# Reshaping a minibinder against an AMIN domain-containing protein

The target is an AMIN domain-containing protein from Planctomycetota, possibly a single domain of it.

Target sequence: MNRPLLTMTIAASLTALSALTGCRGTAATTPEYRYELASIPYPKSAKAAPDVDIVAARQGENLRLVNRTPWEYTDIEVWINQQYVYRIDKIDIGSDNLIPLSEAINEFEIPFPLGTFLRPEKGFPVVLTELYDPKTQLKYRLNTPPVRDEPGIFW

Starting binder sequence: DRREEALELMLDVGEEFEDEEDVERFARSPRTRNTIRLMLAEAGEEYDDEYLEEFEEAFLEAVEERRR

Computed backbone of the complex, before any changes:
Amino acid sequence: MNRPLLTMTIAASLTALSALTGCRGTAATTPEYRYELASIPYPKSAKAAPDVDIVAARQGENLRLVNRTPWEYTDIEVWINQQYVYRIDKIDIGSDNLIPLSEAINEFEIPFPLGTFLRPEKGFPVVLTELYDPKTQLKYRLNTPPVRDEPGIFW
Amino acid sequence: DRREEALELMLDVGEEFEDEEDVERFARSPRTRNTIRLMLAEAGEEYDDEYLEEFEEAFLEAVEERRR
């Protein structure tokens, strides 16, 4: 049983993964999970459903989701600015959840930009939030307040 | 200037990339074009594909200049 090549390969893979992530405090998710999320296509051709009354607004380093519908949602994707995706197991009726924006991932395995340490108030705006259900292939626009109506948040 | 502000935000995102080739792929990605479109529309700007292409080139130029 000669496994020395396998051992060296594992060590090299770990080193390469660290380099790929850019590892400057973006380790909120595992590299394997970020790769999985980055592989999810934006559902451009999904059938548009009526907008749903889930309030989705940036709150600091989080996206706040308040479910004002009479429905729960399971195993769904939250899409931010048609670029970043976060997977949620469940949004219960009447729930008020905080989703870490650092766990929303684009196709390059890069998380949602929170801004710099020196300019935290200049973080990237959440302009459009969508819910995609892979089981039904329906895409819902969520209720995201316009950024320009919230003075002092961003831009 | 709204265009300058959008460019600054995109440059901050560009700092997340270690490799210049990855920044170029990001800048030319259809998802990134959609993000720019959404961002400019929120600011009340009207634009067409030509304007978006000019914005992408300005972004890439600024990234290259910053990395010199």

All structures and binding outcomes here are computed predictions, and none has been measured in an experiment.

## Helix 3 and the target loop around V147

Trial 1 makes the mutations A6K and E42Y in the starting binder, our first baseline. According to the prediction, they make it worse at holding the target. In the baseline, binder A6 rests on target W155, while binder E42 lies against target V127, P146 and V147 and hydrogen-bonds to the backbone of V147 and R148. Both replacements are larger and may crowd these sites, but the variant cannot be placed reliably enough to tell.

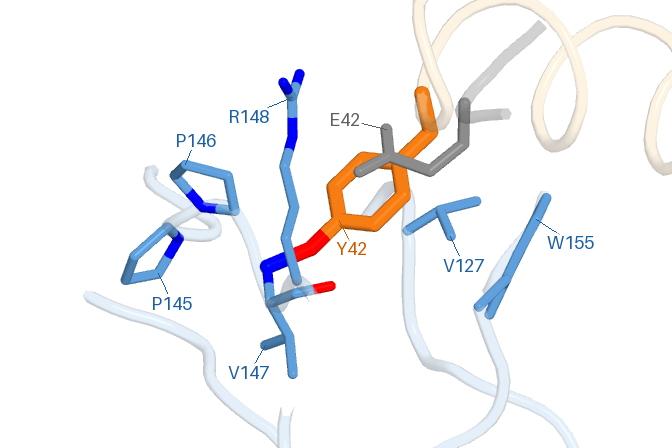
Binder mutation E42Y near target V127, P146, V147 and R148, with the old side chain gray, the new one orange and target residues blue. In every panel, a dashed line is a polar contact in that particular model; only those that persist from model to model count as bonds in the text.

Trial 2 combines A27Y, T35A and E42G, which weaken predicted binding. Binder A27 has no stable target partner, but T35 hydrogen-bonds to the backbone of target N81 and touches F124. The variant's binding mode is uncertain. Removing both a hydroxyl and a carboxylate plausibly loosens helix 3 from the target.

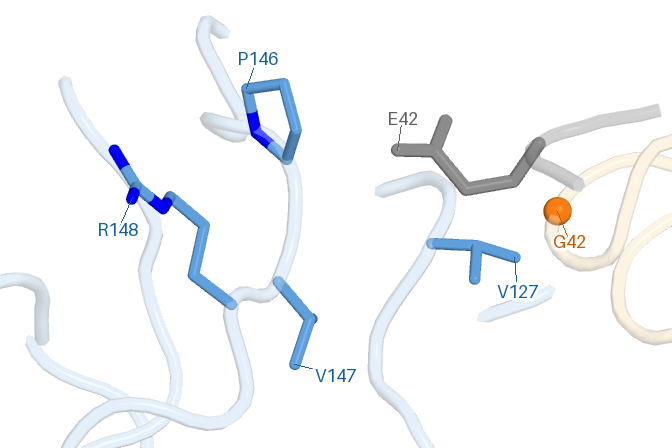
E42G beside target V127, P146, V147 and R148.

In trial 3, the binder bearing T32I and E42Q is predicted to fall far short of the baseline. Binder T32 only grazes target Q83, and no dependable complex emerges for the variant. Glutamine keeps the shape of glutamate without its charge, so the target backbone may prefer a carboxylate partner, though the isoleucine could equally be responsible.

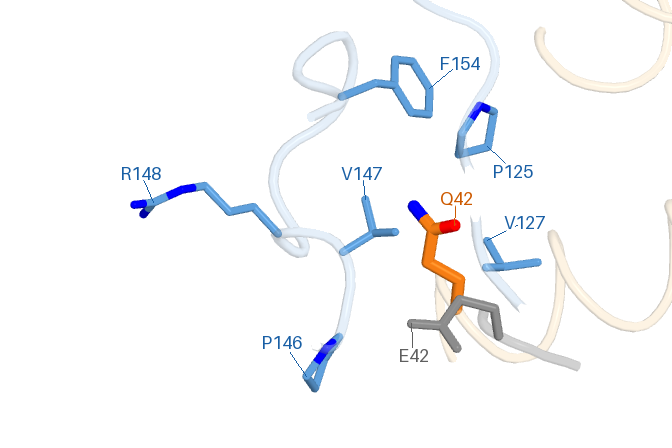
E42Q among target V127, P146, V147 and R148.

## The target's aromatic residues F108 and F124

Trial 4 brings in D22N and F26M, and predicted affinity decreases as a result. Baseline F26 leans on target F108, which binder D22 only brushes. The new contacts are unresolved, but a flexible methionine may be a poor substitute for one ring lying against another.

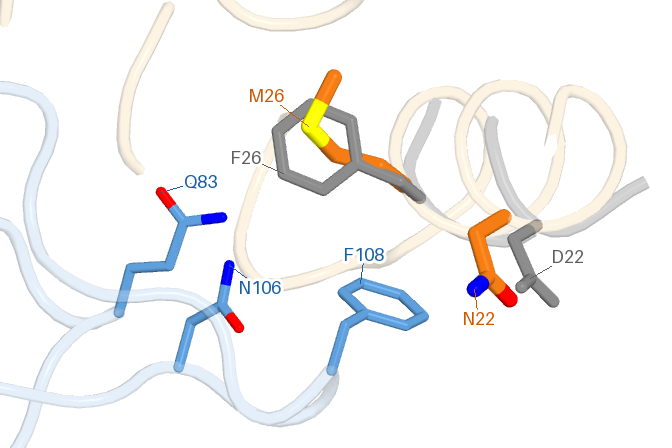
F26M and D22N near target Q83, N106 and F108.

Trial 5 pairs M10F with E54R, and the computed verdict is improved binding. Binder F10 meets target F124 as the methionine did, while position 54 has no lasting target contact before or after. Elsewhere, binder R2 gains contact with target W155, and binder R37 a hydrogen bond to target Q82. Binder M39 leaves target F124, and binder E42 loses a hydrogen bond to the backbone of target R148.

Aromatic packing at position 10 is an appealing explanation, but an indirect effect of E54R cannot be excluded. Both mutations enter the baseline.

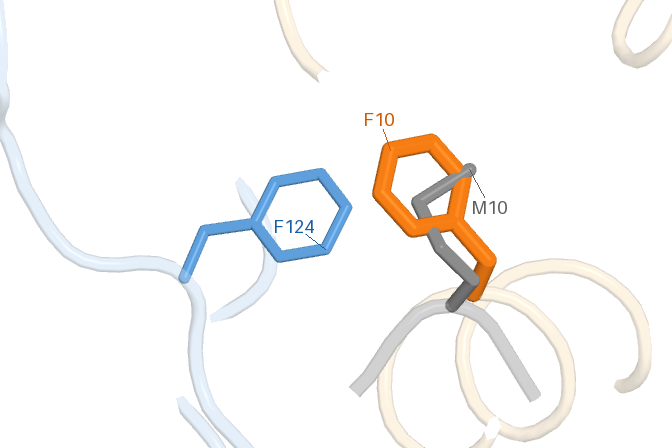
M10F next to target F124.

## The target surface around Q83 and E107

Trial 6 introduces S29D, T32A and T35S, greatly decreasing modelled affinity. In the baseline, binder S29 hydrogen-bonds to target E107, and binder T35 bonds to target Q83 and the N81 backbone while touching N81 and F124. The variant finds no convincing position. Aspartate may be repelled by the acidic E107, and serine lacks the methyl group that threonine can pack with.

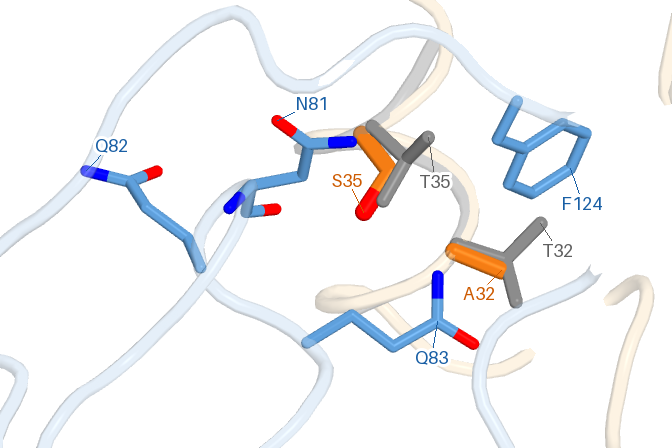
T35S and T32A near target N81, Q83 and F124, with the variant laid onto the earlier design's pose.

Trial 7 tests E16Q and F26Y, which the prediction says make the binder worse at holding the target. Binder Q16 settles against target I110, which the glutamate only skimmed, and binder Y26 keeps the contact with target F108. Binder M39 regains target F124 as binder R2 loses target W155. These contacts do not explain the decline.

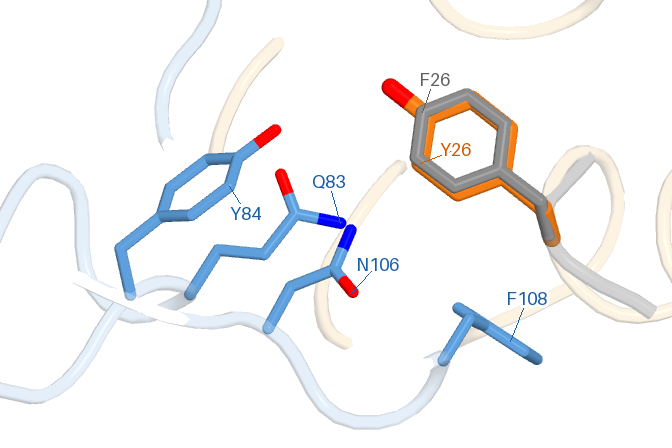
F26Y beside target Q83, Y84, N106 and F108.

Trial 8 makes R31Y, M39I and L40I, which together strengthen predicted binding. Binder R31 had hydrogen bonds to the backbone of target I40 and Q83, packing against W79, Q83 and E107, and a salt bridge with E107. Y31 instead nestles against target Y42, Q82 and Q83. Binder I39 keeps the methionine's partners, target P125 and W155, and binder position 40 still makes no consistent contact.

Nearby, binder D22 now meets target F108 and binder R25 forms a salt bridge with target E107. Binder S29 releases both of those residues, and binder T35 loses its bond to the target N81 backbone. Ring packing may suit this site better than an arginine network, whose charge is costly to remove from water, although no single mutation is isolated. All three are carried forward.

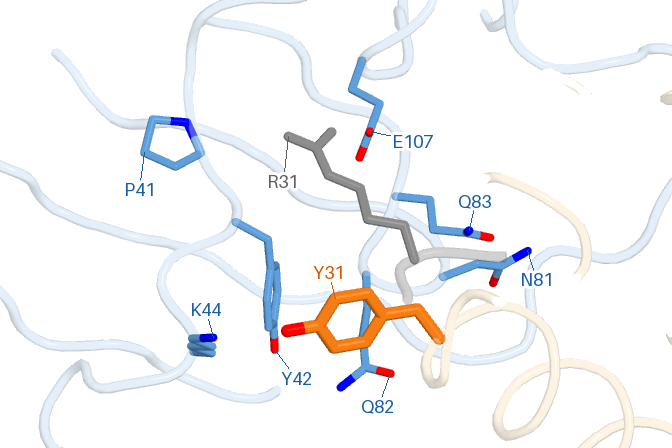
R31Y among target Y42, Q82, Q83 and E107.

In trial 9, the binder bearing P30E and T35S is expected to underperform the baseline by a wide margin. Baseline P30 has no regular target partner, and T35 sits against target N81. With no trustworthy structure for the variant, either the missing threonine methyl or an altered start to helix 3 could be the cause.

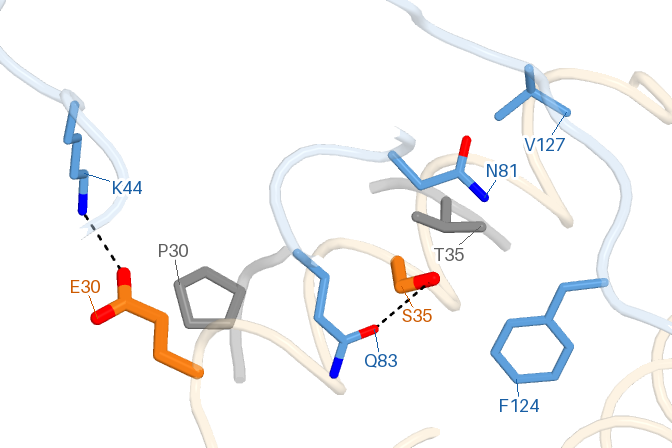
T35S and P30E near target K44, N81, Q83 and F124.

## Helix 1 and the edges of the interface

Trial 10 applies E5F, T32F and E42L, and as a result computed affinity drops sharply. In the baseline, binder E5 just reaches target F154, binder T32 hydrogen-bonds to target Q83, and binder E42 bonds to the backbone of target V147. The variant's placement is unclear, but neither phenylalanine nor leucine has a side chain able to make such bonds.

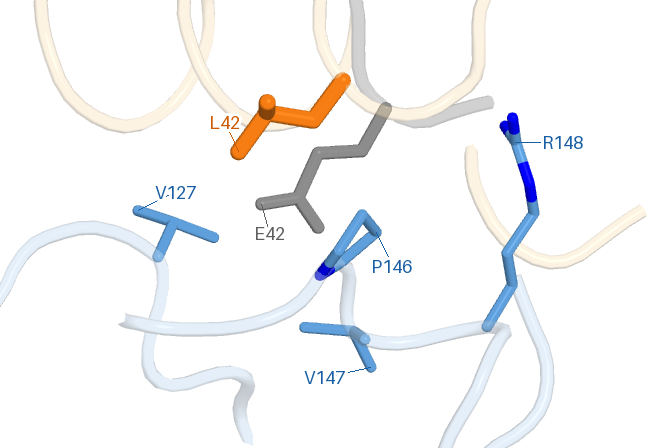
E42L near target V127, P146, V147 and R148, with the variant superimposed on the earlier design's pose.

Trial 11 joins E16R with D22E, and the predicted verdict is much reduced binding. Binder E16 normally lies on target I110, and binder D22 on target F108. No reliable contacts can be read for their replacements. Reversing one charge or lengthening the other side chain might disturb the fit along this target loop.

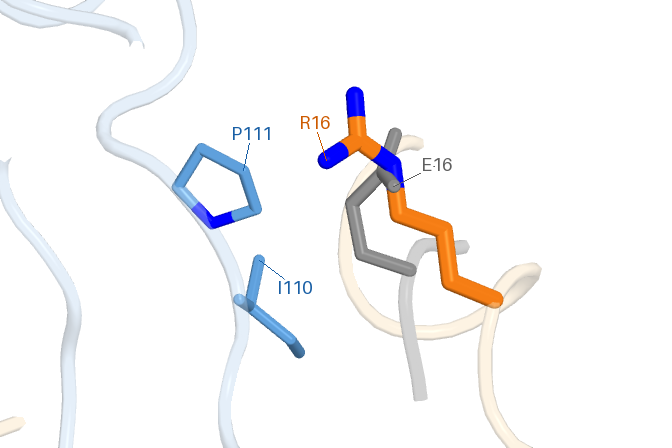
E16R beside target I110 and P111.

Trial 12 introduces R2P and Y47L, which lower predicted affinity substantially. Baseline R2 touches target W155, whereas Y47 has no persistent contact with the target, and the variant does not dock convincingly. Proline may disturb the beginning of helix 1, or the tyrosine may support the binder's own fold.

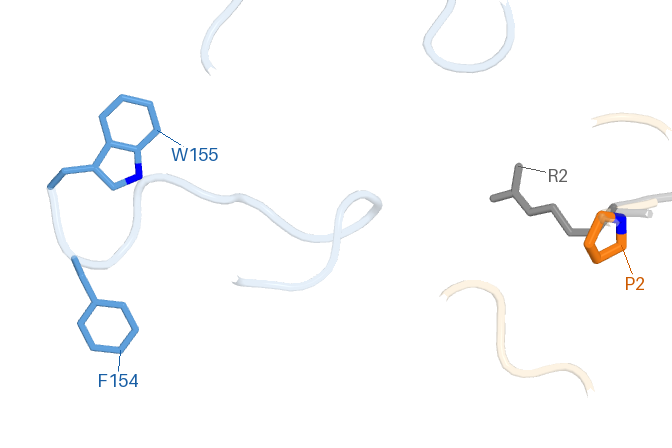
R2P near target F154 and W155.

## The junction of helices 2 and 3

Trial 13 combines R25Q and P30E. According to the prediction, they make the binder better at holding the target. Binder Q25 replaces the salt bridge to target E107 with a hydrogen bond and stays against F108. Binder E30 forms a salt bridge with target K44, where proline had no steady partner.

The new charge pair is a plausible contributor, though R25Q may share the credit, and both mutations join the baseline. P30E also appeared in trial 9, so suspicion for that loss shifts toward T35S.

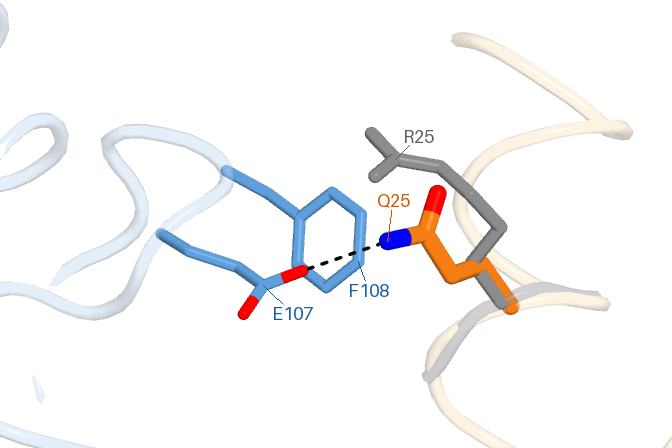
R25Q beside target E107 and F108.

Trial 14 makes Y31R and I39L, which markedly weaken modelled binding. Binder R31 gives up the tyrosine's contacts with target Y42 and Q82 and recovers its earlier network, including the E107 salt bridge. Binder L39 reaches target F124 and V127 as well as P125. However, the binder shifts, and its L9, V13 and D22 lose target P125, F124 and F108, respectively. The local gains seem to come at the expense of packing elsewhere.

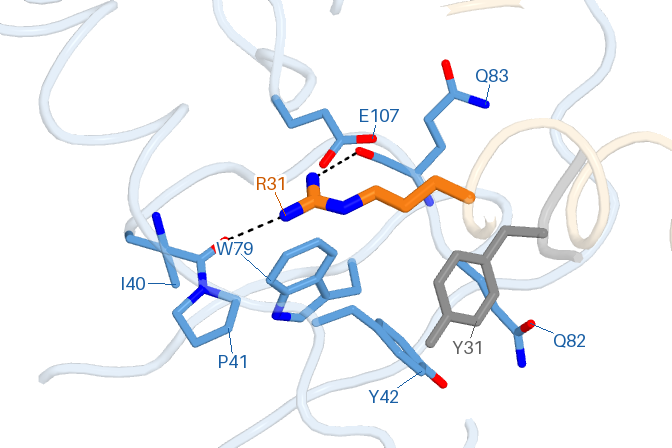
Y31R among target I40, Y42, W79, Q83 and E107.

In trial 15, the binder bearing F26Y, Y31R and I39L is predicted to underperform the baseline. R31 and L39 make the same contacts as in trial 14. Binder Y26 keeps target F108 but loses Q83, binder L9 again leaves target P125, and binder N34 loses its hydrogen bond to target Q82. The decline is smaller than in trial 14, so F26Y appears to soften it in this setting.

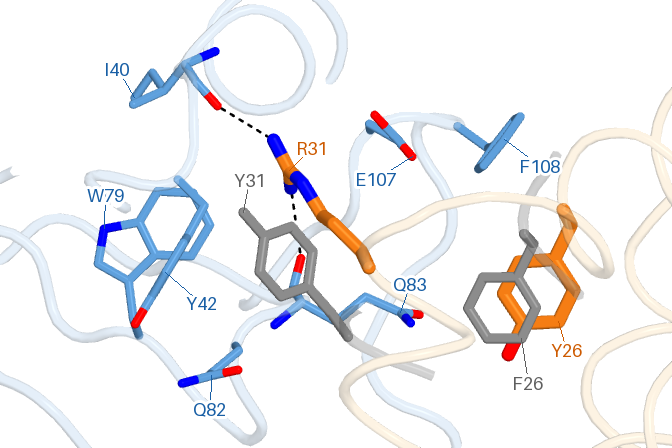
Y31R and F26Y near target Y42, Q83, E107 and F108.

Trial 16 pairs E16Q with Y31R, and expected affinity falls steeply as a result. Binder Q16 stays on target I110, and binder R31 rebuilds its network. Binder T35 and L38 gain contacts around target N81, but binder V13, D22 and F26 lose target F124, F108 and Q83, respectively. Y31R is the common factor in trials 14 to 16, which suggests that tyrosine fits the whole interface better, although the mutation is never tested alone.

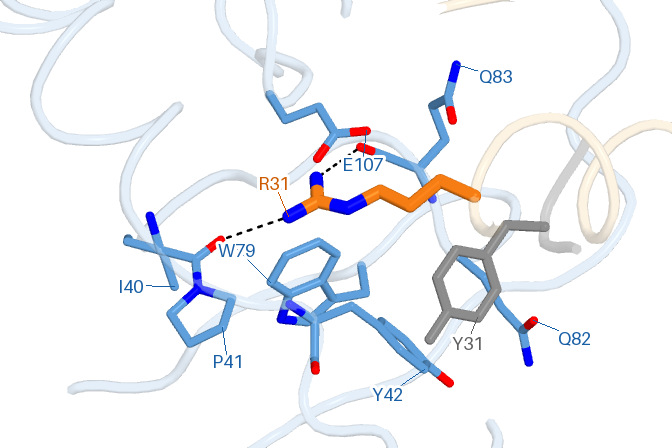
Y31R beside target Y42, W79, Q82, Q83 and E107.

## The whole interface

The best design is the one from trial 13. It carries M10F, R25Q, P30E, R31Y, M39I, L40I and E54R, and is predicted to bind far better than the starting binder.

Final binder sequence: DRREEALELFLDVGEEFEDEEDVEQFARSEYTRNTIRLIIAEAGEEYDDEYLERFEEAFLEAVEERRR

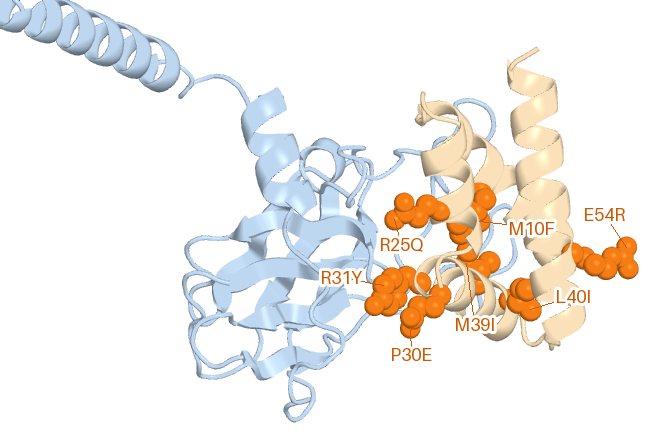
The final complex, with the target pale blue, the binder pale orange and the side chains that differ from the start as orange spheres.

The predictions favor hydrophobic cover for two target patches. Binder L9, F10, V13 and I39 gather around target F124 and P125, with binder L38 on nearby target V127, while binder F17 and F26 cover target F108. At binder position 31, they favor tyrosine against target Y42, Q82 and Q83 over arginine, despite the arginine's hydrogen bonds.

Around this packing, the favored design has well-matched polar groups: an amide at binder position 25 for target E107, an acid at 30 for K44, threonines at 32 and 35 for Q83 and N81, and glutamate at 42 for the V147 backbone.

The predictions argue most consistently against replacing binder E42, T35 or T32, or restoring R31. Changes to binder E16 or D22, an acid at position 29, methionine at 26 and the R2P and Y47L pair also accompany losses. Because every trial changes several residues, these preferences are inferences from combinations of mutations.